Fitting a nanobody to a TfoX/Sxy family protein

A surface that mixes methionine and phenylalanine with lysine and arginine poses a double chemical problem. A binder must cover the oily side chains while leaving the nearby charges either paired or in water, and here many of these groups sit on loops. The target is a TfoX/Sxy family protein from Actinomycetota, possibly a single domain of it.

Target sequence: MAYDEKLADRVREELGARKNIDEIKMFGGLCFTLNGNMACGVRKDGLLVRVAVDEFEQLLKQPGAHTMDMMAGRTPKGFIVVDGASVSTKPTLKKWVARGVAMAAAMPPKAKGKAKVKKKK

Starting nanobody: QVQLQESGGGLVQAGGSLRLSCAASGSTGFILSTGWYRQAPGKQRELLASIDPTNSISYADSVKDRFTISRDNAKNTVYLQINSLKPEDTAVYYCNSEFLDEEYDFGNYWGQGTQVTVSS

In silico complex, binder last:
């Protein structure tokens, strides 16, 4: 799956030397977890950011913000996608990355690389 | 909880075609991407094709000329059209979907598999 490698490098720079950051390919791109919780990601359509559900509607009003596309089911209100043009400057990218990091940091730690595996039938 | 059900397998003569289906049922969670795998007796499970929410599709080199993955969002179903079948395509075919649960945790669903048998 393709994603914007230049944006991914910029996100890595904003995350810096922070401990317990992992990268996982998923959601049609590259996702960054903190303590096993998804914080943000890079997709073909922009920056994926973990957000508070009660801020979802307000944050959709921000420049370049839109809902996360899904193959099926409801739109998850815990995530916002911000197009690349709207995070083209360091200050704008830093604000969005910091928001996702803050969300993940407030959650209980999980095992690195953990995925829920559902039993076959 | 979400369950995946494969169907469409069976016995077919070499050169034939089948359409495999992976239907998602149940409640909750968000299905993200789906991949088709197969496993022949005594061999490792291999990824054949995948499709993601942006309609980005990939195929294993061994099948890219003969297999086509597609989806029908209204039916919550992902298909694998398998054409020009050969005896070496005989295997159990599985679907796997990446999901995001209600707590926004990543996970996978696997189906039970559907047998494809290609006679010479």
């Amino acid at each position: 799956m393709a994603y914007d490698e230049k944006l991914a490098d910029r996100v890595r720079e904003e995350l810096g030397a922070r401990k317990n950051i992992d990268e996982i390919k998923m959601f049609g791109g590259l996702c960054f977890t903190l303590n096993g919780n998804m914080a943000c990601g890079v997709r073909k359509d922009g920056l994926l950011v973990r957000v508070a559900v009660d801020e979802f509607e307000q944050l959709l009003k921000q420049p370049g913000a839109h809902t996360m596309d899904m193959m099926a089911g409801r739109t998850p209100k815990g995530f916002i996608v911000v197009d690349g043009a709207s995070v083209s400057t360091k200050p704008t990218l830093k604000k969005w990355v910091a928001r996702g990091v803050a969300m993940a940091a407030a959650m209980p730690p999980k095992a690195k690389g953990k995925a829920k595996v559902k039993k076959k039938k | 909880q979400v369950q995946l059900q494969e169907s469409g397998g069976g016995l077919v003569q070499a050169g034939g075609s089948l359409r495999l289906s992976c239907a998602a049922s149940g409640s909750t969670g968000f299905i993200l991407s789906t991949g088709w795998y197969r496993q022949a007796p005594g061999k490792q499970r291999e990824l054949l094709a995948s499709i993601d929410p942006t309609n980005s599709i990939s195929y294993a080199d061994s099948v890219k000329d003969r297999f086509t993955i597609s989806r029908d969002n209204a039916k919550n179903t992902v298909y694998l059209q398998i054409n020009s079948l050969k005896p070496e395509d005989t295997a159990v075919y599985y679907c796997n979907s990446e999901f995001l649960d209600e707590e926004y945790d990543f996970g996978n669903y696997w189906g039970q598999g559907t047998q494809v048998t290609v006679s010479s």

All structures, and all gains or losses in binding, are computed rather than measured. Residues are numbered sequentially along each chain, without an antibody numbering scheme, and every substitution is in the binder.

At the outset, the binding loops CDR1 and CDR2 meet the target loop around Met70, while CDR3 reaches target Met26, Phe79, Lys110 and Lys116. Each mutant is made from and compared with the current lead, initially this starting nanobody.

1. Swap in Asp101 to Leu and Tyr104 to Gly, both in CDR3, and the nanobody ends up a weaker predicted binder. Asp101 forms a salt bridge with target Lys116, while Tyr104 lies against target Pro76, Gly78 and Phe79 and hydrogen-bonds to the backbone there. The mutant cannot be placed reliably on the target, and losing either the charge or the ring could be responsible.

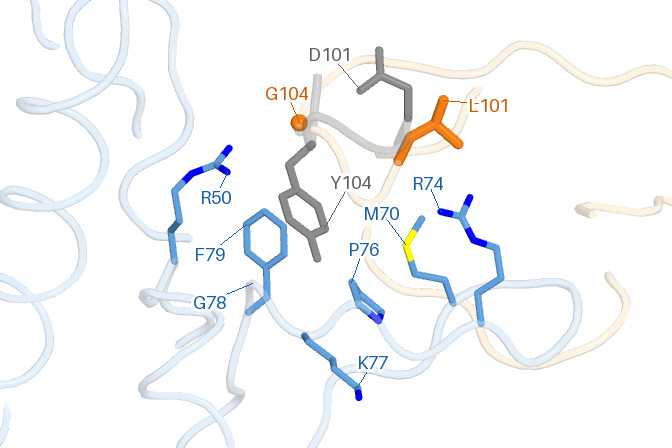
Asp101 to Leu and Tyr104 to Gly near target Pro76, Gly78 and Phe79, with old side chains gray, new ones orange and target residues blue. These views use one predicted model apiece and draw its polar contacts as dashes; the discussion ignores those that don't recur across predictions.

2. Swapped into the current lead, Phe30 to Met in CDR1 and Asp52 to Glu in CDR2 leave predicted binding about the same. Phe30 touches target Met70, Arg74 and Pro76, of which methionine keeps only Arg74. Glu52 forms a salt bridge with target Arg43, where aspartate has no steady partner. Gain and loss may cancel, and neither substitution is kept.

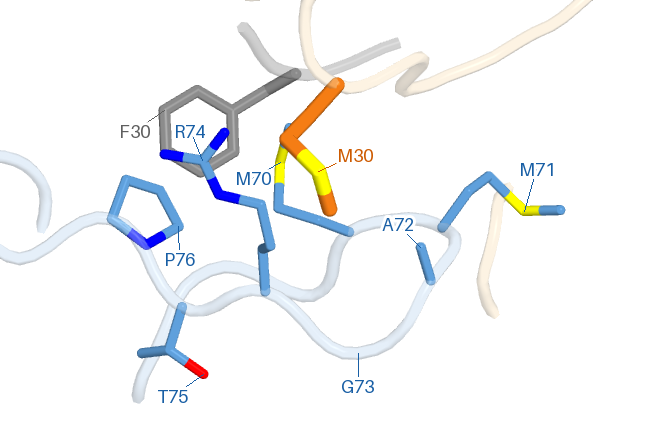
Phe30 to Met beside target Met70, Arg74 and Pro76.

3. The mutant with Asp52 to Thr and Phe106 to Asn is predicted to bind worse. In CDR3, Phe106 rests on target Met26 and Ala115, a nonpolar patch that probably suits a small amide poorly. No dependable model of the complex emerges, however, and the two effects are not separated.

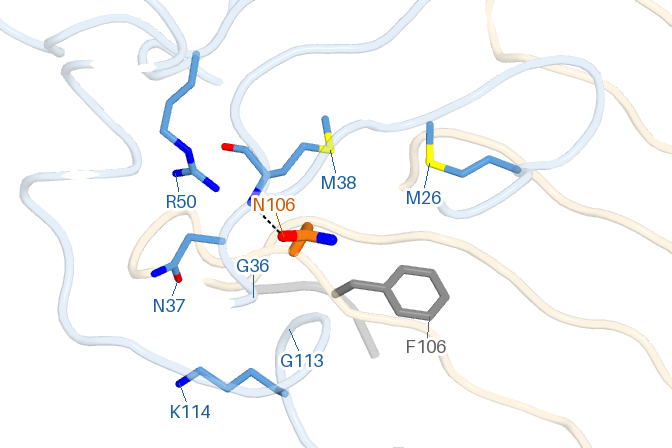
Phe106 to Asn near target Met26 and Met38.

4. Leu32 to Met in CDR1, evaluated with Asp105 to Trp in CDR3, hurts computed binding. Leu32 sits among target Phe27, Met68 and Met70, and Asp105 pairs with target Lys110. The new contacts are uncertain, so altered packing and the missing charge both remain possible causes.

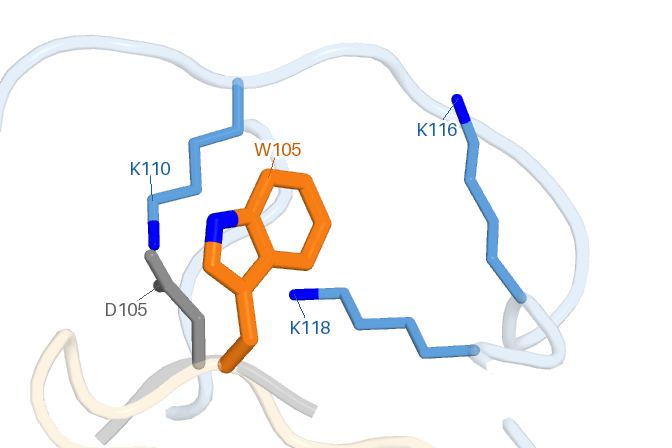
Asp105 to Trp with target Lys110, Lys116 and Lys118.

5. For Asp105 to Tyr alone, predicted binding is lower. The mutant has no well-defined bound position, but a neutral ring cannot reproduce the salt bridge to target Lys110, which suggests that the negative charge matters here.

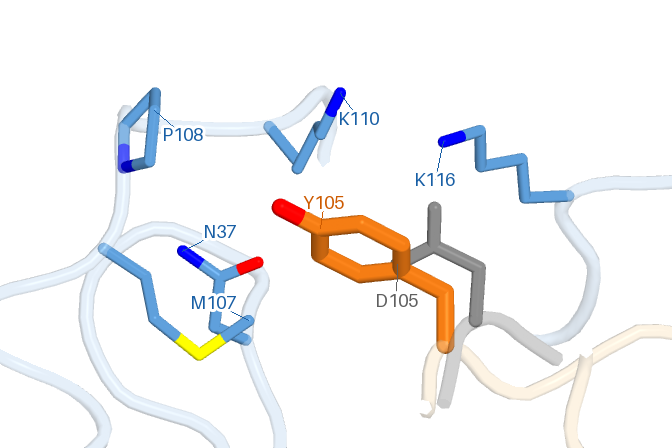
Asp105 to Tyr near target Met107, Pro108 and Lys110.

6. Swap in Pro53 to Leu, and the expected result is a weaker binder. This CDR2 proline fits against target Asp69, Met70 and Met71, whereas the leucine mutant finds no convincing fit. Proline's compact ring and restricted backbone may shape the loop in a way that hydrophobicity alone cannot.

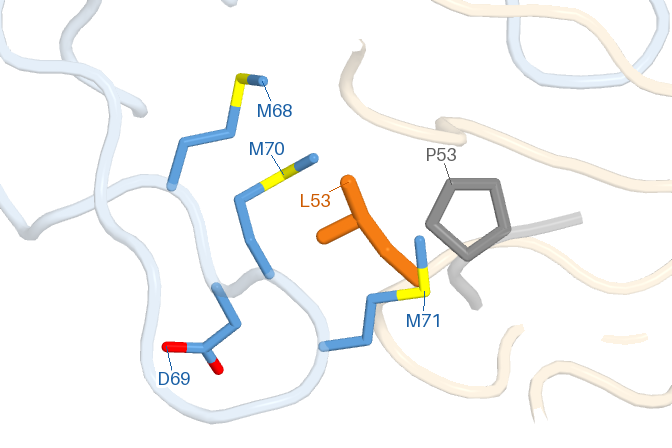
Pro53 to Leu beside target Asp69, Met70 and Met71.

7. Introduced into the current lead, Leu100 to Thr impairs modelled binding. Leu100, in CDR3, contacts the rings of target Phe27 and Phe79. The shorter, more polar threonine probably covers them less well, although its placement is unresolved.

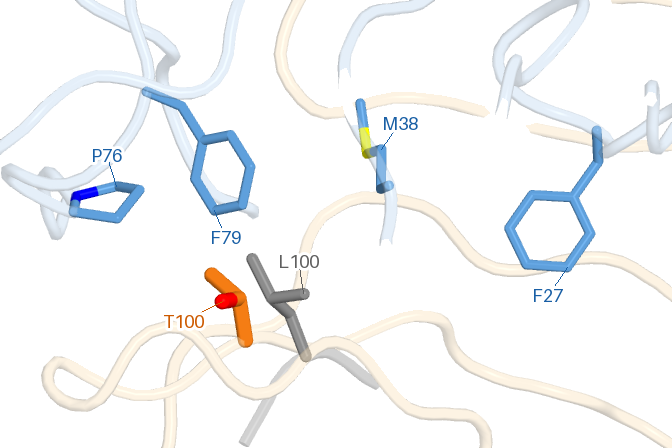
Leu100 to Thr near target Phe27, Met38 and Phe79.

8. The Phe99 to Pro mutant is computed to bind worse. Phe99 lies along target Lys116, and no trustworthy arrangement is found with proline. Removing both the aromatic ring and a backbone NH could cost packing or distort CDR3.

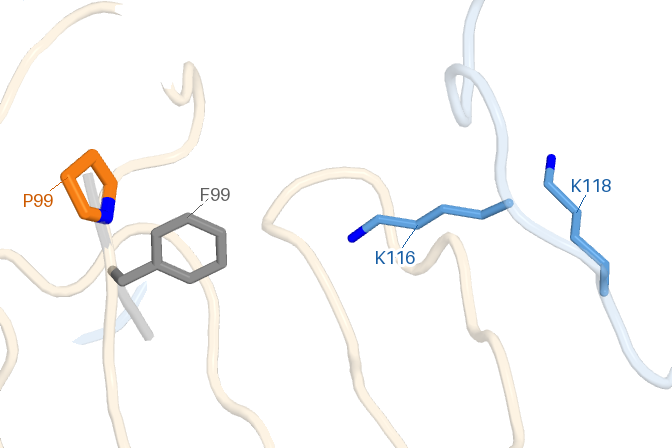
Phe99 to Pro with target Lys116 and Lys118.

9. On evaluation, Asn108 to Arg in CDR3 helps predicted binding. Asn108 makes a main-chain hydrogen bond with target Lys116, whereas arginine only grazes target Lys25. The nanobody also shifts, bringing its framework Asn73 onto target Met71 and its Tyr104 to target Arg50 and Val53. The benefit may come from this repositioning, since the local contacts do not explain it. This mutant becomes the current lead.

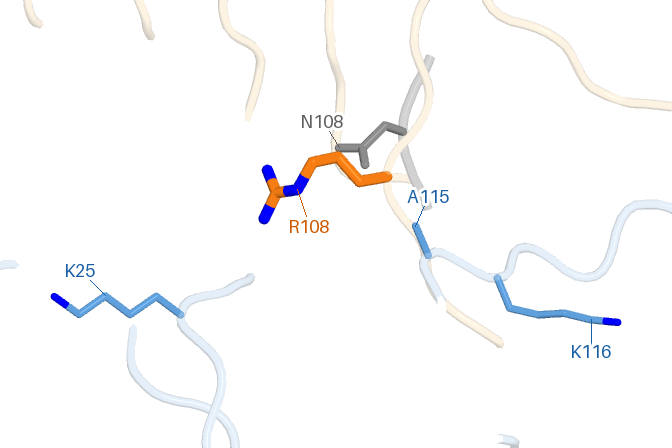
Asn108 to Arg near target Lys25, Ala115 and Lys116.

10. For Phe106 to Val, predicted binding is roughly steady. In the current lead, the ring reaches target Ile24, Met26, Phe27, Thr33 and Met38. Valine retains Met26 and Phe27 and adds a main-chain bond to target Lys116. As the binder moves, its Ile31 gains target Met71 while its Tyr104 loses the newly acquired contacts. A smaller hydrophobe seems tolerable, but Phe106 stays.

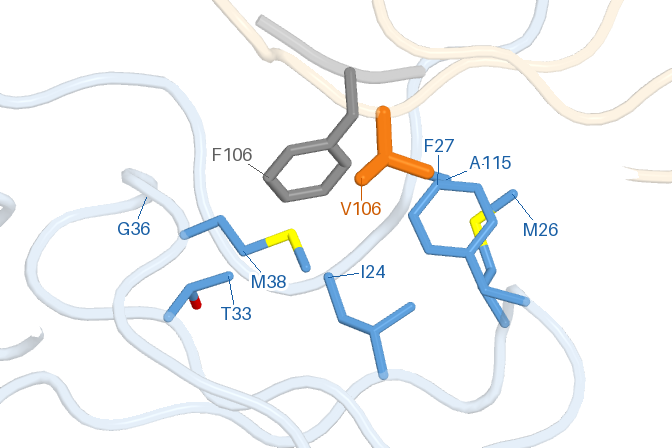
Phe106 to Val among target Ile24, Met26, Phe27 and Met38.

11. Swap in Asp52 to Thr in CDR2 and Gly107 to Tyr in CDR3, and the nanobody ends up a far stronger predicted binder. Local contacts are faint before and after: position 52 brushes target Gly28 and now also Phe27, and position 107 trades target Met26 for Lys116. The binder resettles, however, so that its Ser33 and framework Tyr37 and Leu47 gather around target Phe27 in place of its Leu32. Better burial of that ring may explain the gain, though neither substitution can be credited alone. Both are carried forward.

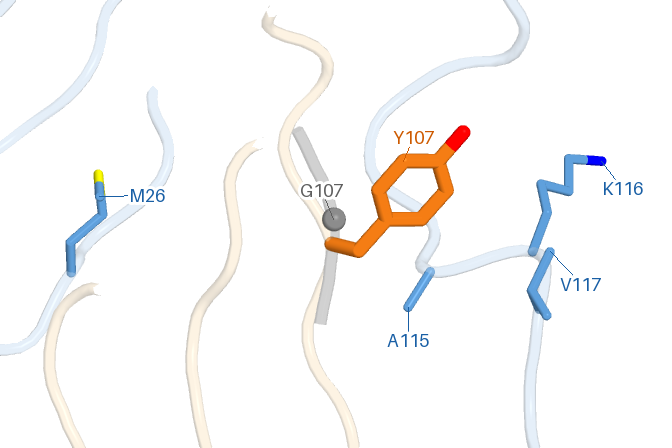
Gly107 to Tyr near target Met26, Lys116 and Val117.

12. Placed in the current lead, Pro53 to Val severely impairs computed binding. Proline now only skims target Asp69, while valine presses on target Met70 and binder Phe106 gains target Cys31 and Met38. These added contacts do not explain the loss. As with leucine, a change in loop shape is plausible.

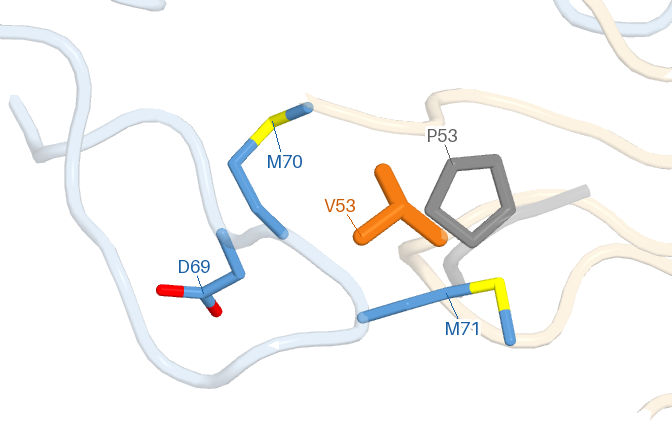
Pro53 to Val beside target Asp69, Met70 and Met71.

13. The Ser33 to Asp mutant, altered in CDR1, is expected to bind worse. Aspartate still touches target Phe27 and adds a hydrogen bond to the backbone of target Gly28. Binder Leu32 returns to the ring, but Tyr37 and Leu47 leave it, and binder Thr28 loses its bond to target Arg74. A carboxylate is costly to remove from water and may disturb this nonpolar cluster.

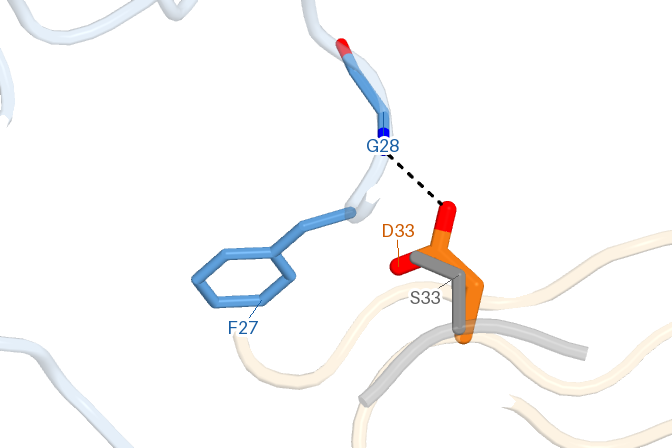
Ser33 to Asp beside target Phe27 and Gly28.

14. When evaluated, Thr54 to Pro in CDR2 helps modelled binding. Threonine scarcely reaches target Arg43, whereas proline rests against target Asp69. Hydrogen bonds also appear from binder Ile31, Thr52 and Pro53 to target Met71, Gly28 and Arg43, respectively. Consecutive prolines may hold CDR2 in a shape that suits this surface. Pro54 joins the current lead.

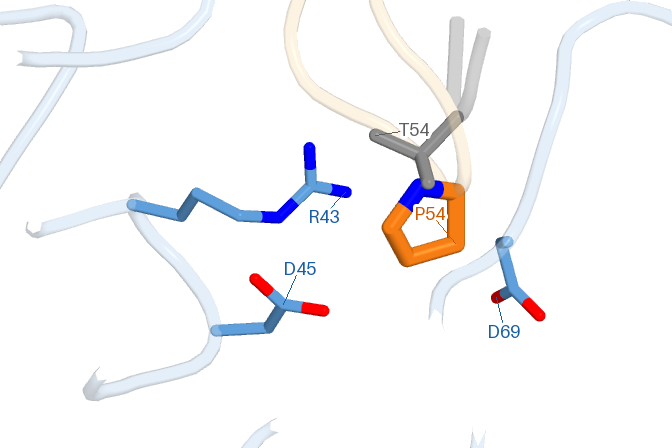
Thr54 to Pro near target Arg43, Asp45 and Asp69.

15. For Ile57 to Lys in CDR2, predicted binding is lower. Neither residue steadily contacts the target, yet binder Thr52 and Arg71 lose their hydrogen bonds to the backbone of target Gly28 and Met71. The effect appears indirect, perhaps because the branched isoleucine supports the loop.

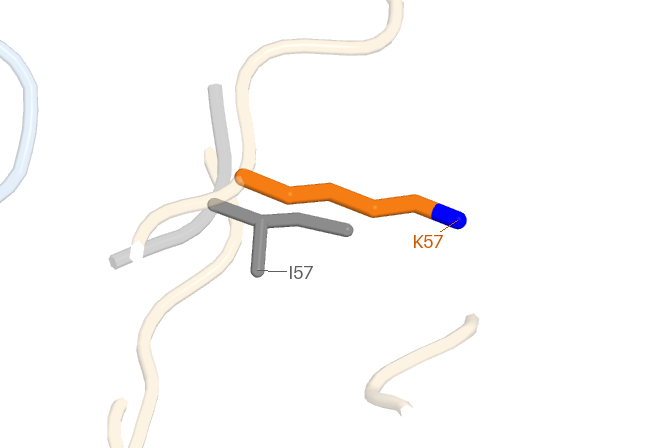
Ile57 to Lys, with no target residue close enough to be drawn.

16. Swap in Glu103 to Asn and Tyr104 to Gly, both in CDR3, and the result is a far weaker predicted binder. Position 103 makes only glancing contacts in either form. Glycine gives up the tyrosine's packing against target Pro76, Gly78 and Phe79 and its hydrogen bonds to the backbone of target Lys77 and Gly78. That loss is the likelier cause and agrees with mutant 1, although Tyr104 is never replaced alone.

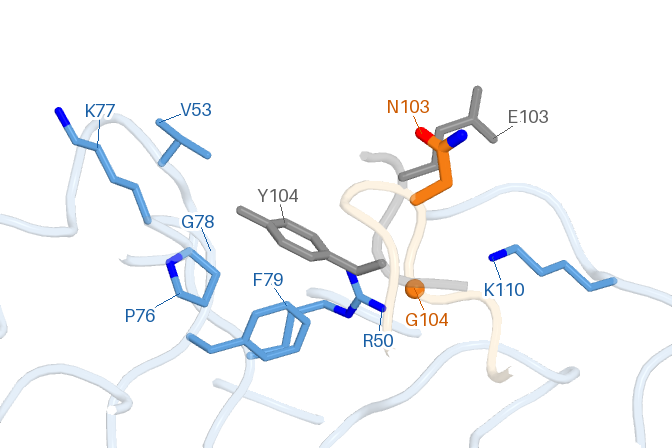
Glu103 to Asn and Tyr104 to Gly near target Arg50, Pro76, Phe79 and Lys110.

The best design overall is mutant 14, which combines Asp52 to Thr, Thr54 to Pro, Gly107 to Tyr and Asn108 to Arg. Its interface is modelled with confidence, and it is predicted to bind far better than the starting nanobody.

Final sequence: QVQLQESGGGLVQAGGSLRLSCAASGSTGFILSTGWYRQAPGKQRELLASITPPNSISYADSVKDRFTISRDNAKNTVYLQINSLKPEDTAVYYCNSEFLDEEYDFYRYWGQGTQVTVSS

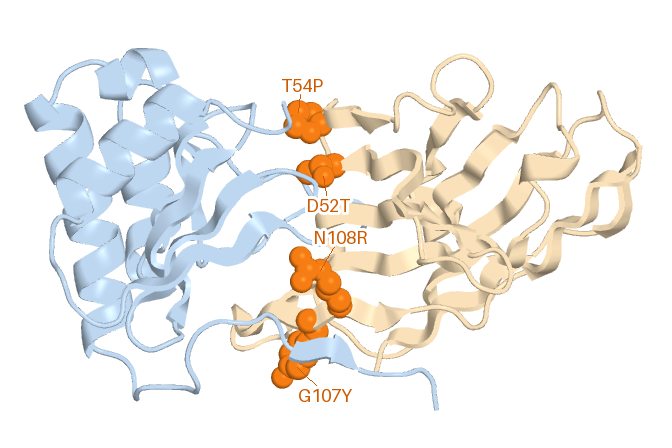
The final complex, with the target pale blue, the binder pale orange and side chains that differ from the start shown as orange spheres.

The predictions favor a binder that encloses target Phe27 and Met71, using its framework as well as its loops. Binder Ser33, Tyr37, Leu47, Ser50 and Glu98 surround the phenylalanine, while binder Ile31, Ile51, Pro53, Arg71 and Asn73 hold the methionine through packing and hydrogen bonds to its backbone. CDR2 fares best with a small hydroxyl-bearing residue at 52, prolines at 53 and 54, and isoleucine at 57.

In CDR3, they favor leucine at 100 against target Phe79, tyrosine at 104 for both packing and hydrogen bonding, an acid at 105 opposite target Lys110, and a hydrophobe at 106 over target Met26. Arg108 is preferred to asparagine, and Tyr107 is favored in combination with Thr52. The changes to avoid are a negative charge at 33, leucine or valine at 53, lysine at 57, proline at 99, a small polar residue at 100, an aromatic ring at 105 and, probably, glycine at 104.